# Editing a nanobody against a Rap1a immunity protein domain

The target is a Rap1a immunity protein domain-containing protein from unclassified Synechococcus.

Target sequence: MKNQSIKTLALLGGLLLTTAPAKADQGQFWFAYNVGEGTSLCMATEAGMLPKGYAAEYMQASYVEAEADPDLIPFKQSFFKASQELKKIWPDCYE

Starting nanobody, numbered, like the target, sequentially along the chain shown: QVQLQESGGGLVQPGGSLRLSCAASGTTYPLLIMGWYRQAPGKERELVASIRSFGLTKYAESVEGRFTISRDNVKNTLYLQMNSLKPEDTAMYYCRDRVSGSWGQGTQVTVSS

Every structure and every effect on binding described here is computed; none has been measured.

1. What happens when R52->N replaces a long, charged arginine in CDR2 with a short, neutral asparagine? The edit is predicted to be harmful, so the working design stays as it is. The binder's R52 forms a salt bridge with the target's E37, hydrogen-bonds to S62 and lies against Y33. With N52, the model finds no reliable placement to compare. A likely reason is that asparagine has no charge to pair with E37.

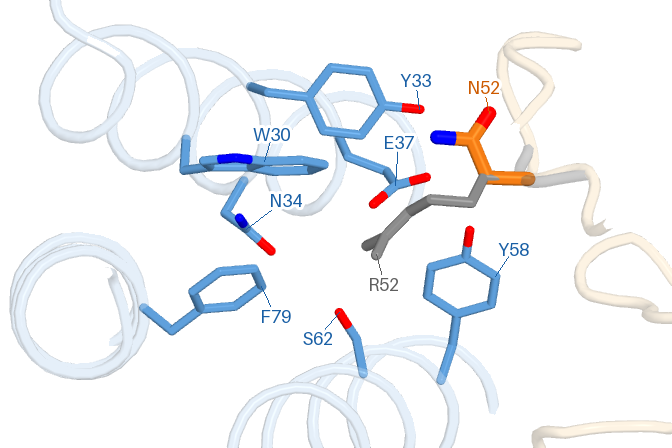
R52->N in close-up, with the old side chain in gray, the new one in orange and target residues including Y33, E37 and S62 in blue. Throughout, dashed lines are the polar contacts of just the one model drawn; the text goes by what most predictions agree on, which may be fewer bonds.

2. Can a small polar side chain stand in for an aromatic one two positions along, in F54->N? This edit, too, is predicted to be harmful, and it is not carried forward. In CDR2, F54 nestles among the target's Y33, G36, E37 and S40. The asparagine version yields no trustworthy pose, so its own contacts are unknown. Losing a large nonpolar surface probably matters here.

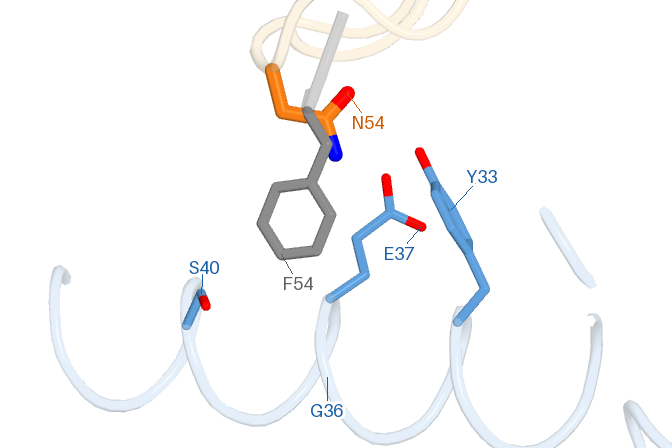
F54->N in close-up, with the target's Y33, G36, E37 and S40.

3. What if the same position keeps an aromatic ring but gains size, through F54->W? The swap is predicted to be harmless, with binding about level with the working design, which is retained. W54 keeps all the phenylalanine's neighbors on the target, Y33, G36, E37 and S40, and also reaches L17. Tryptophan, also large and aromatic, seems able to fill the same role, though the extra contact brings no predicted gain.

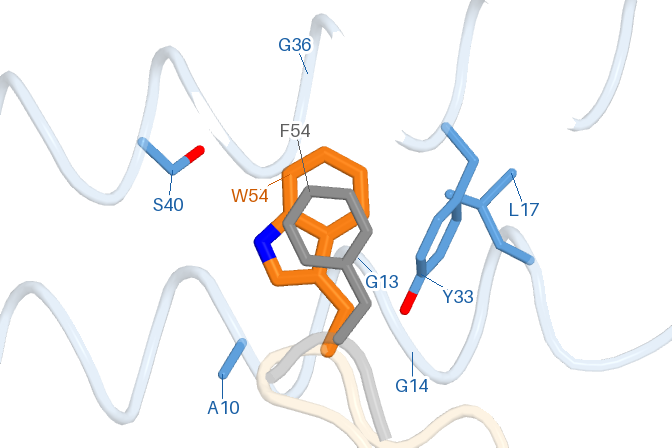
F54->W in close-up, with target residues including L17, Y33, G36 and S40.

4. How does CDR2 respond to a paired edit, R52->K with S53->D, which keeps a positive charge at 52 and adds a negative one at 53? The pair is predicted to be harmful, and the working design does not change. Beforehand, R52 engages E37, S62 and Y33, while S53 hydrogen-bonds to E37 and Y58 through both its backbone and its side chain. Afterwards neither residue has a dependable pose. D53 could repel the target's like-charged E37, but the trial cannot separate the two edits.

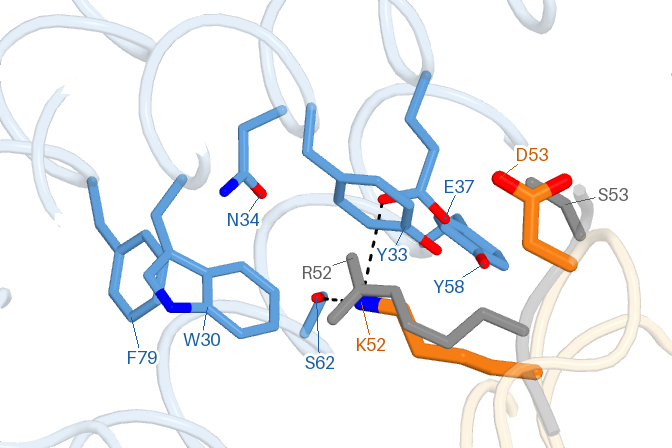
R52->K and S53->D in close-up, with target residues including Y33, E37, Y58 and S62.

5. Does CDR3 gain from a slightly longer nonpolar side chain, V99->L? The edit is predicted to be harmless: binding barely differs, and valine stays in the working design. V99 touches the target's Y54, E57 and Y58; L99 keeps the first two but loses Y58. Elsewhere, the backbone of the binder's P30 gains a hydrogen bond to Y54, while that of S53 loses one to E37. These small exchanges may simply offset one another.

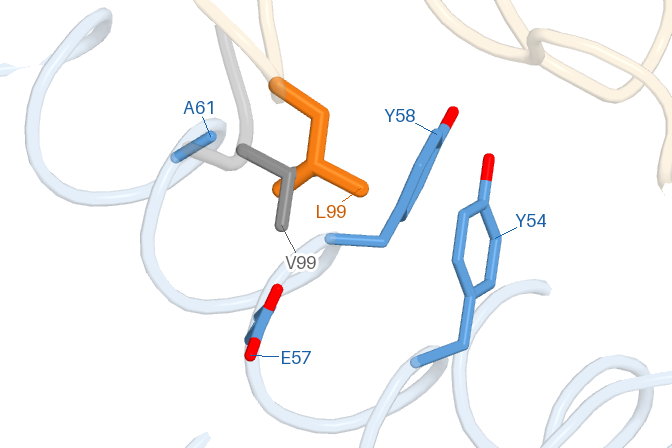
V99->L in close-up, with the target's Y54, E57, Y58 and A61.

6. What becomes of K58, at the far end of CDR2, when K58->L removes its charge? Its replacement is predicted to be harmless, and the working design keeps the lysine. K58 makes salt bridges with the target's D69 and D71. L58 leaves them and settles against M1, N3 and W30 as the whole pose shifts. New nonpolar contact may compensate for the lost charge pairs, but because the binder has moved, this says little about leucine in the original pose.

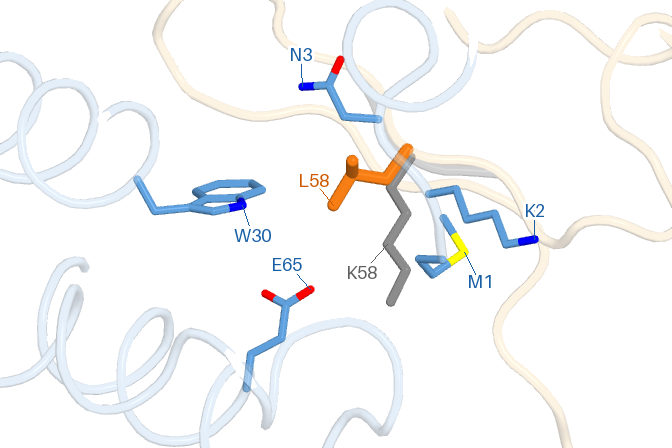
K58->L in close-up, with target residues including M1, N3 and W30.

7. Can position 52 do without a side chain altogether, as R52->G asks? The edit is predicted to be harmful and goes no further. Glycine has nothing with which to replace the arginine's salt bridge to the target's E37, its hydrogen bond to S62 or its contact with Y33. The model offers no reliable pose for G52, so the loss of those interactions is the likely explanation rather than an observed one.

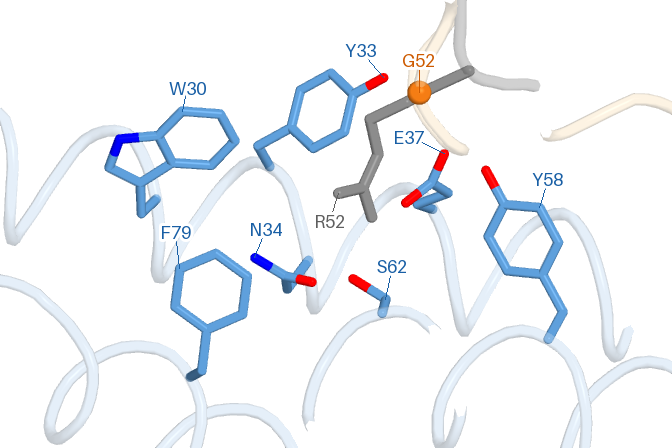
R52->G in close-up, with target residues including Y33, E37 and S62.

8. What does S53->A do, trimming a hydroxyl from the middle of CDR2? The change is predicted to be hugely helpful, and A53 enters the working design. S53 bonds to both E37 and Y58 of the target; A53 keeps only its backbone hydrogen bond to Y58 and its contact with that residue. Nearby, F54 leaves Y33 and G36 and gains L41. The contact list, which mostly shrinks, does not explain so large a gain. Alanine's lack of a polar group to satisfy may contribute.

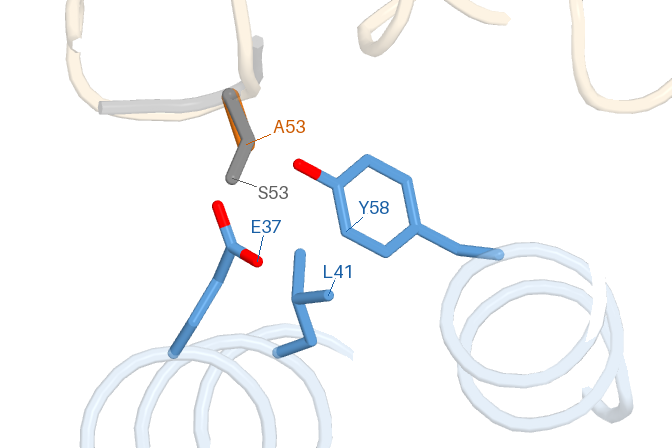
S53->A in close-up, with the target's E37, L41 and Y58.

9. What follows from editing two loops at once, with Y29->R in CDR1 and V99->I in CDR3? The pair is predicted to be helpful, and both edits are carried forward. R29 keeps the tyrosine's contacts with the target's P51 and Y54 and adds a salt bridge with E57, a natural partner for a positive charge. I99 touches the same Y54, E57 and Y58 as valine did. P30 gains contact with Y54, while L32 loses a backbone hydrogen bond to it. The new charge pair is the clearest change, but the trial does not show how much each edit contributes.

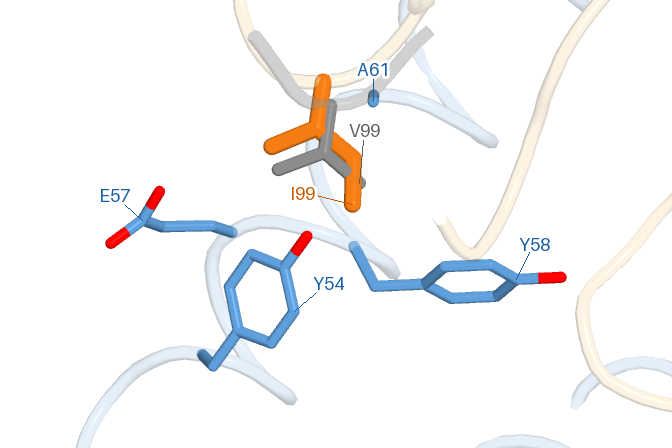
V99->I in close-up, with the target's Y54, E57, Y58 and A61.

10. Would two phenylalanines, R29->F and A53->F, serve the working design better? Together they are predicted to be severely harmful, so R29 and A53 stay. F29 still meets the target's P51 and Y54 but gives up the salt bridge with E57. F53 keeps the backbone hydrogen bond to Y58 and spreads over E37, S40 and L41 as well. P30 loses its contacts with L50 and Y54. The lost charge pair may be part of the cost, yet the two edits cannot be told apart, and extra contact at 53 clearly does not rescue them.

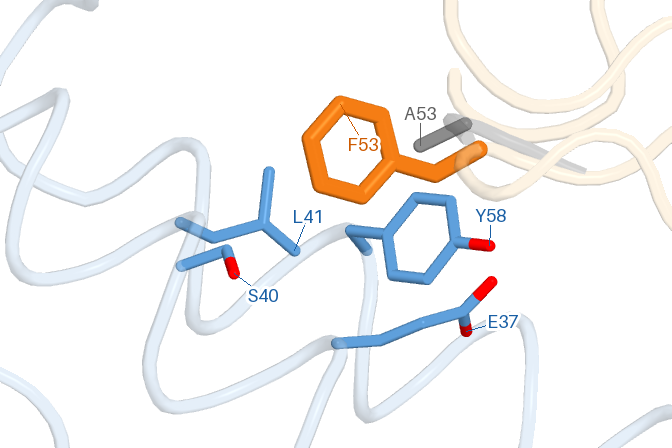
A53->F in close-up, with the target's E37, S40, L41 and Y58.

11. How well does position 53 take a rigid residue, in A53->P? The edit is predicted to be severely harmful, and alanine remains. P53 still touches Y58 and adds L41 on the target, but the backbone hydrogen bond to Y58 disappears. R52 gains a hydrogen bond to Y58, while P30 loses contact with Y54. The missing backbone bond is a plausible part of the penalty.

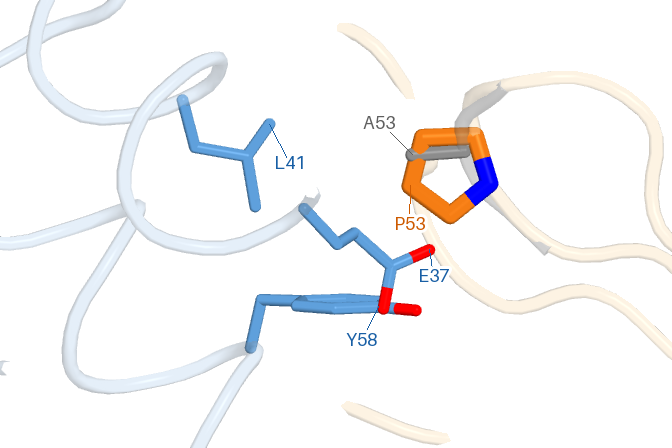
A53->P in close-up, with the target's E37, L41 and Y58.

12. Could an aromatic ring replace the arginine, in R52->F? The substitution is predicted to be severely harmful, and R52 keeps its place. In the working design, R52 pairs with the target's E37 and hydrogen-bonds to S62. F52 makes only glancing contact with Y33, E37, Y58 and S62. L32 gains a backbone hydrogen bond to Y54 and I33 reaches S62, but I99 loses E57. Phenylalanine cannot supply the charge that E37 appears to call for.

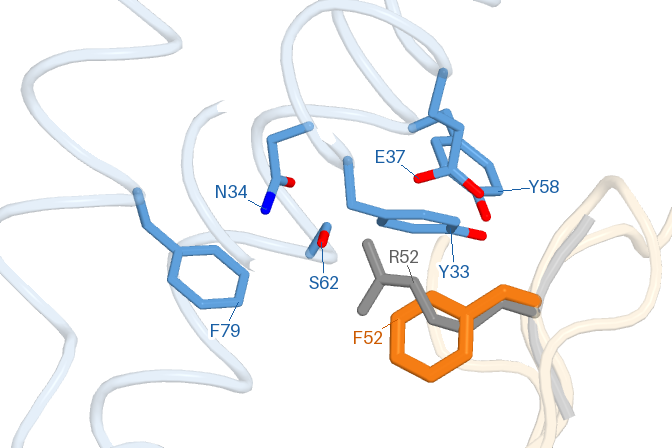
R52->F in close-up, with target residues including Y33, E37, Y58 and S62.

13. What happens if L56->P puts a proline in place of a nonpolar leucine in CDR2? The edit is predicted to be severely harmful, and L56 stays. The leucine lies against three aromatic residues of the target, F29, W30 and Y33. No dependable pose emerges for P56, so its contacts cannot be compared. Proline's smaller nonpolar side chain may cover those rings less well.

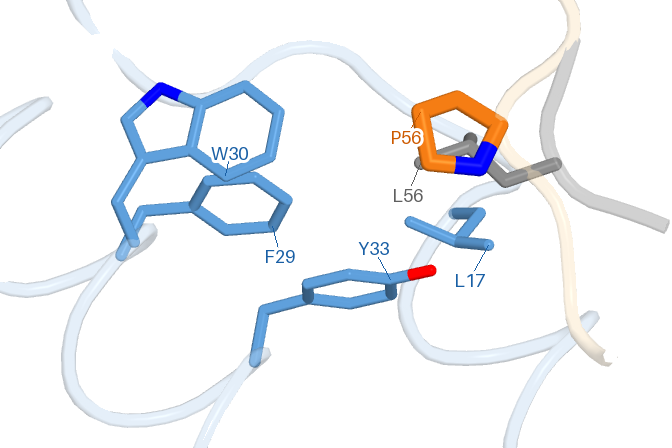
L56->P in close-up, with the target's L17, F29, W30 and Y33.

14. Can a flexible nonpolar chain replace the ring at position 54, in F54->M? This is predicted to be harmful, so the phenylalanine remains. Both side chains touch the same three target residues, E37, S40 and L41, and the contacts therefore do not explain the result. The loss of aromatic character is one possible reason.

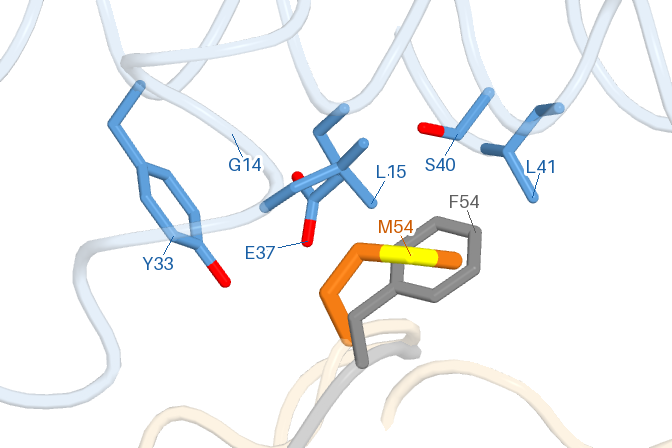
F54->M in close-up, with target residues including E37, S40 and L41.

15. Is histidine an adequate substitute for lysine, in K58->H? The edit is predicted to be harmful, and K58 is kept. The lysine forms salt bridges with the target's D69 and D71 and touches D71 and L72. H58 has hydrogen bonds to both aspartates instead and no longer meets L72. Histidine usually carries less positive charge than lysine, which probably makes it a weaker partner for this acidic pair.

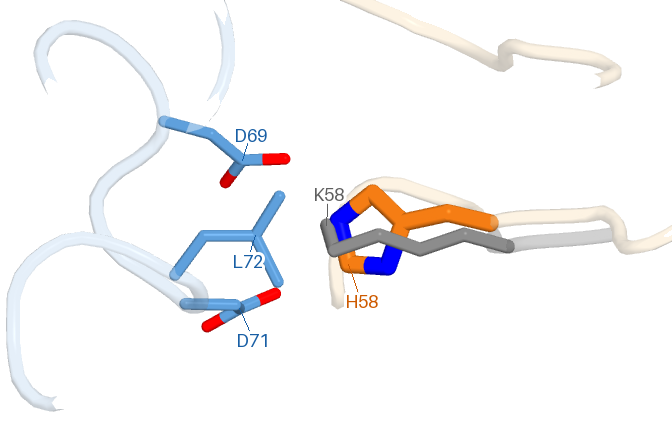
K58->H in close-up, with the target's D69, D71 and L72.

16. Does the shape of a nonpolar side chain matter in CDR1, where I33->L changes only the branching? The edit is predicted to be helpful, and L33 joins the working design. I33 touches only Y58 on the target, whereas L33 also reaches A61 and S62. I99 gains contact with A61 as well. This broader nonpolar contact is a reasonable explanation for the gain.

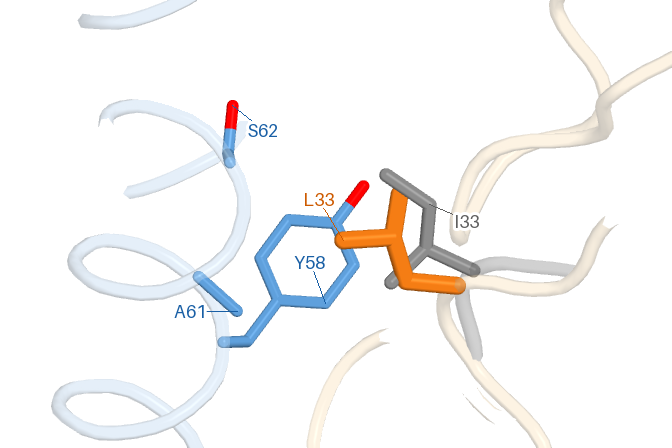
I33->L in close-up, with the target's Y58, A61 and S62.

The overall best is the working design after I33->L, which also carries S53->A, Y29->R and V99->I. Compared with the starting nanobody, it is predicted to be hugely helpful for binding.

Final design: QVQLQESGGGLVQPGGSLRLSCAASGTTRPLLLMGWYRQAPGKERELVASIRAFGLTKYAESVEGRFTISRDNVKNTLYLQMNSLKPEDTAMYYCRDRISGSWGQGTQVTVSS

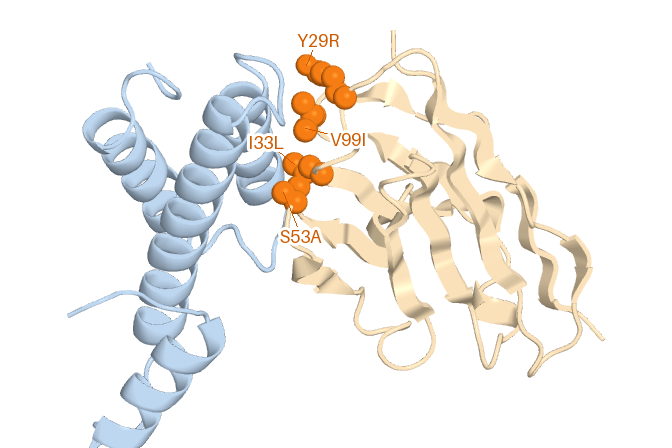
The whole final complex, with the target in pale blue, the binder in pale orange and the side chains that differ from the start as orange spheres.

What does this target want from a binder? The predictions favor a long, positively charged arginine at 52, facing E37 and S62: asparagine, glycine and phenylalanine all fail there, and lysine was tried only alongside S53->D. Position 53 favors small alanine with its backbone bond to Y58. Proline is best avoided there, while the verdicts on aspartate and phenylalanine are clouded by their partner edits.

Position 54 favors a large aromatic side chain, either phenylalanine or tryptophan, over asparagine or methionine. At 56, leucine suits the patch formed by W30 and Y33, and proline does not. Lysine at 58 matches D69 and D71 better than histidine does; leucine is tolerated only with a shifted pose.

In CDR1, leucine at 33 is favored over isoleucine beside Y58, A61 and S62. Arginine at 29 offers E57 a charge partner, though its value is never isolated. Position 99 accepts nonpolar side chains near Y54 and E57, with isoleucine's own contribution equally unresolved. R98 also pairs with E65 in the final model, but no edit tests it. Overall, the predictions favor positive charge opposite the target's acidic residues and well-fitted nonpolar groups between them, and they warn against judging an edit by its number of contacts alone.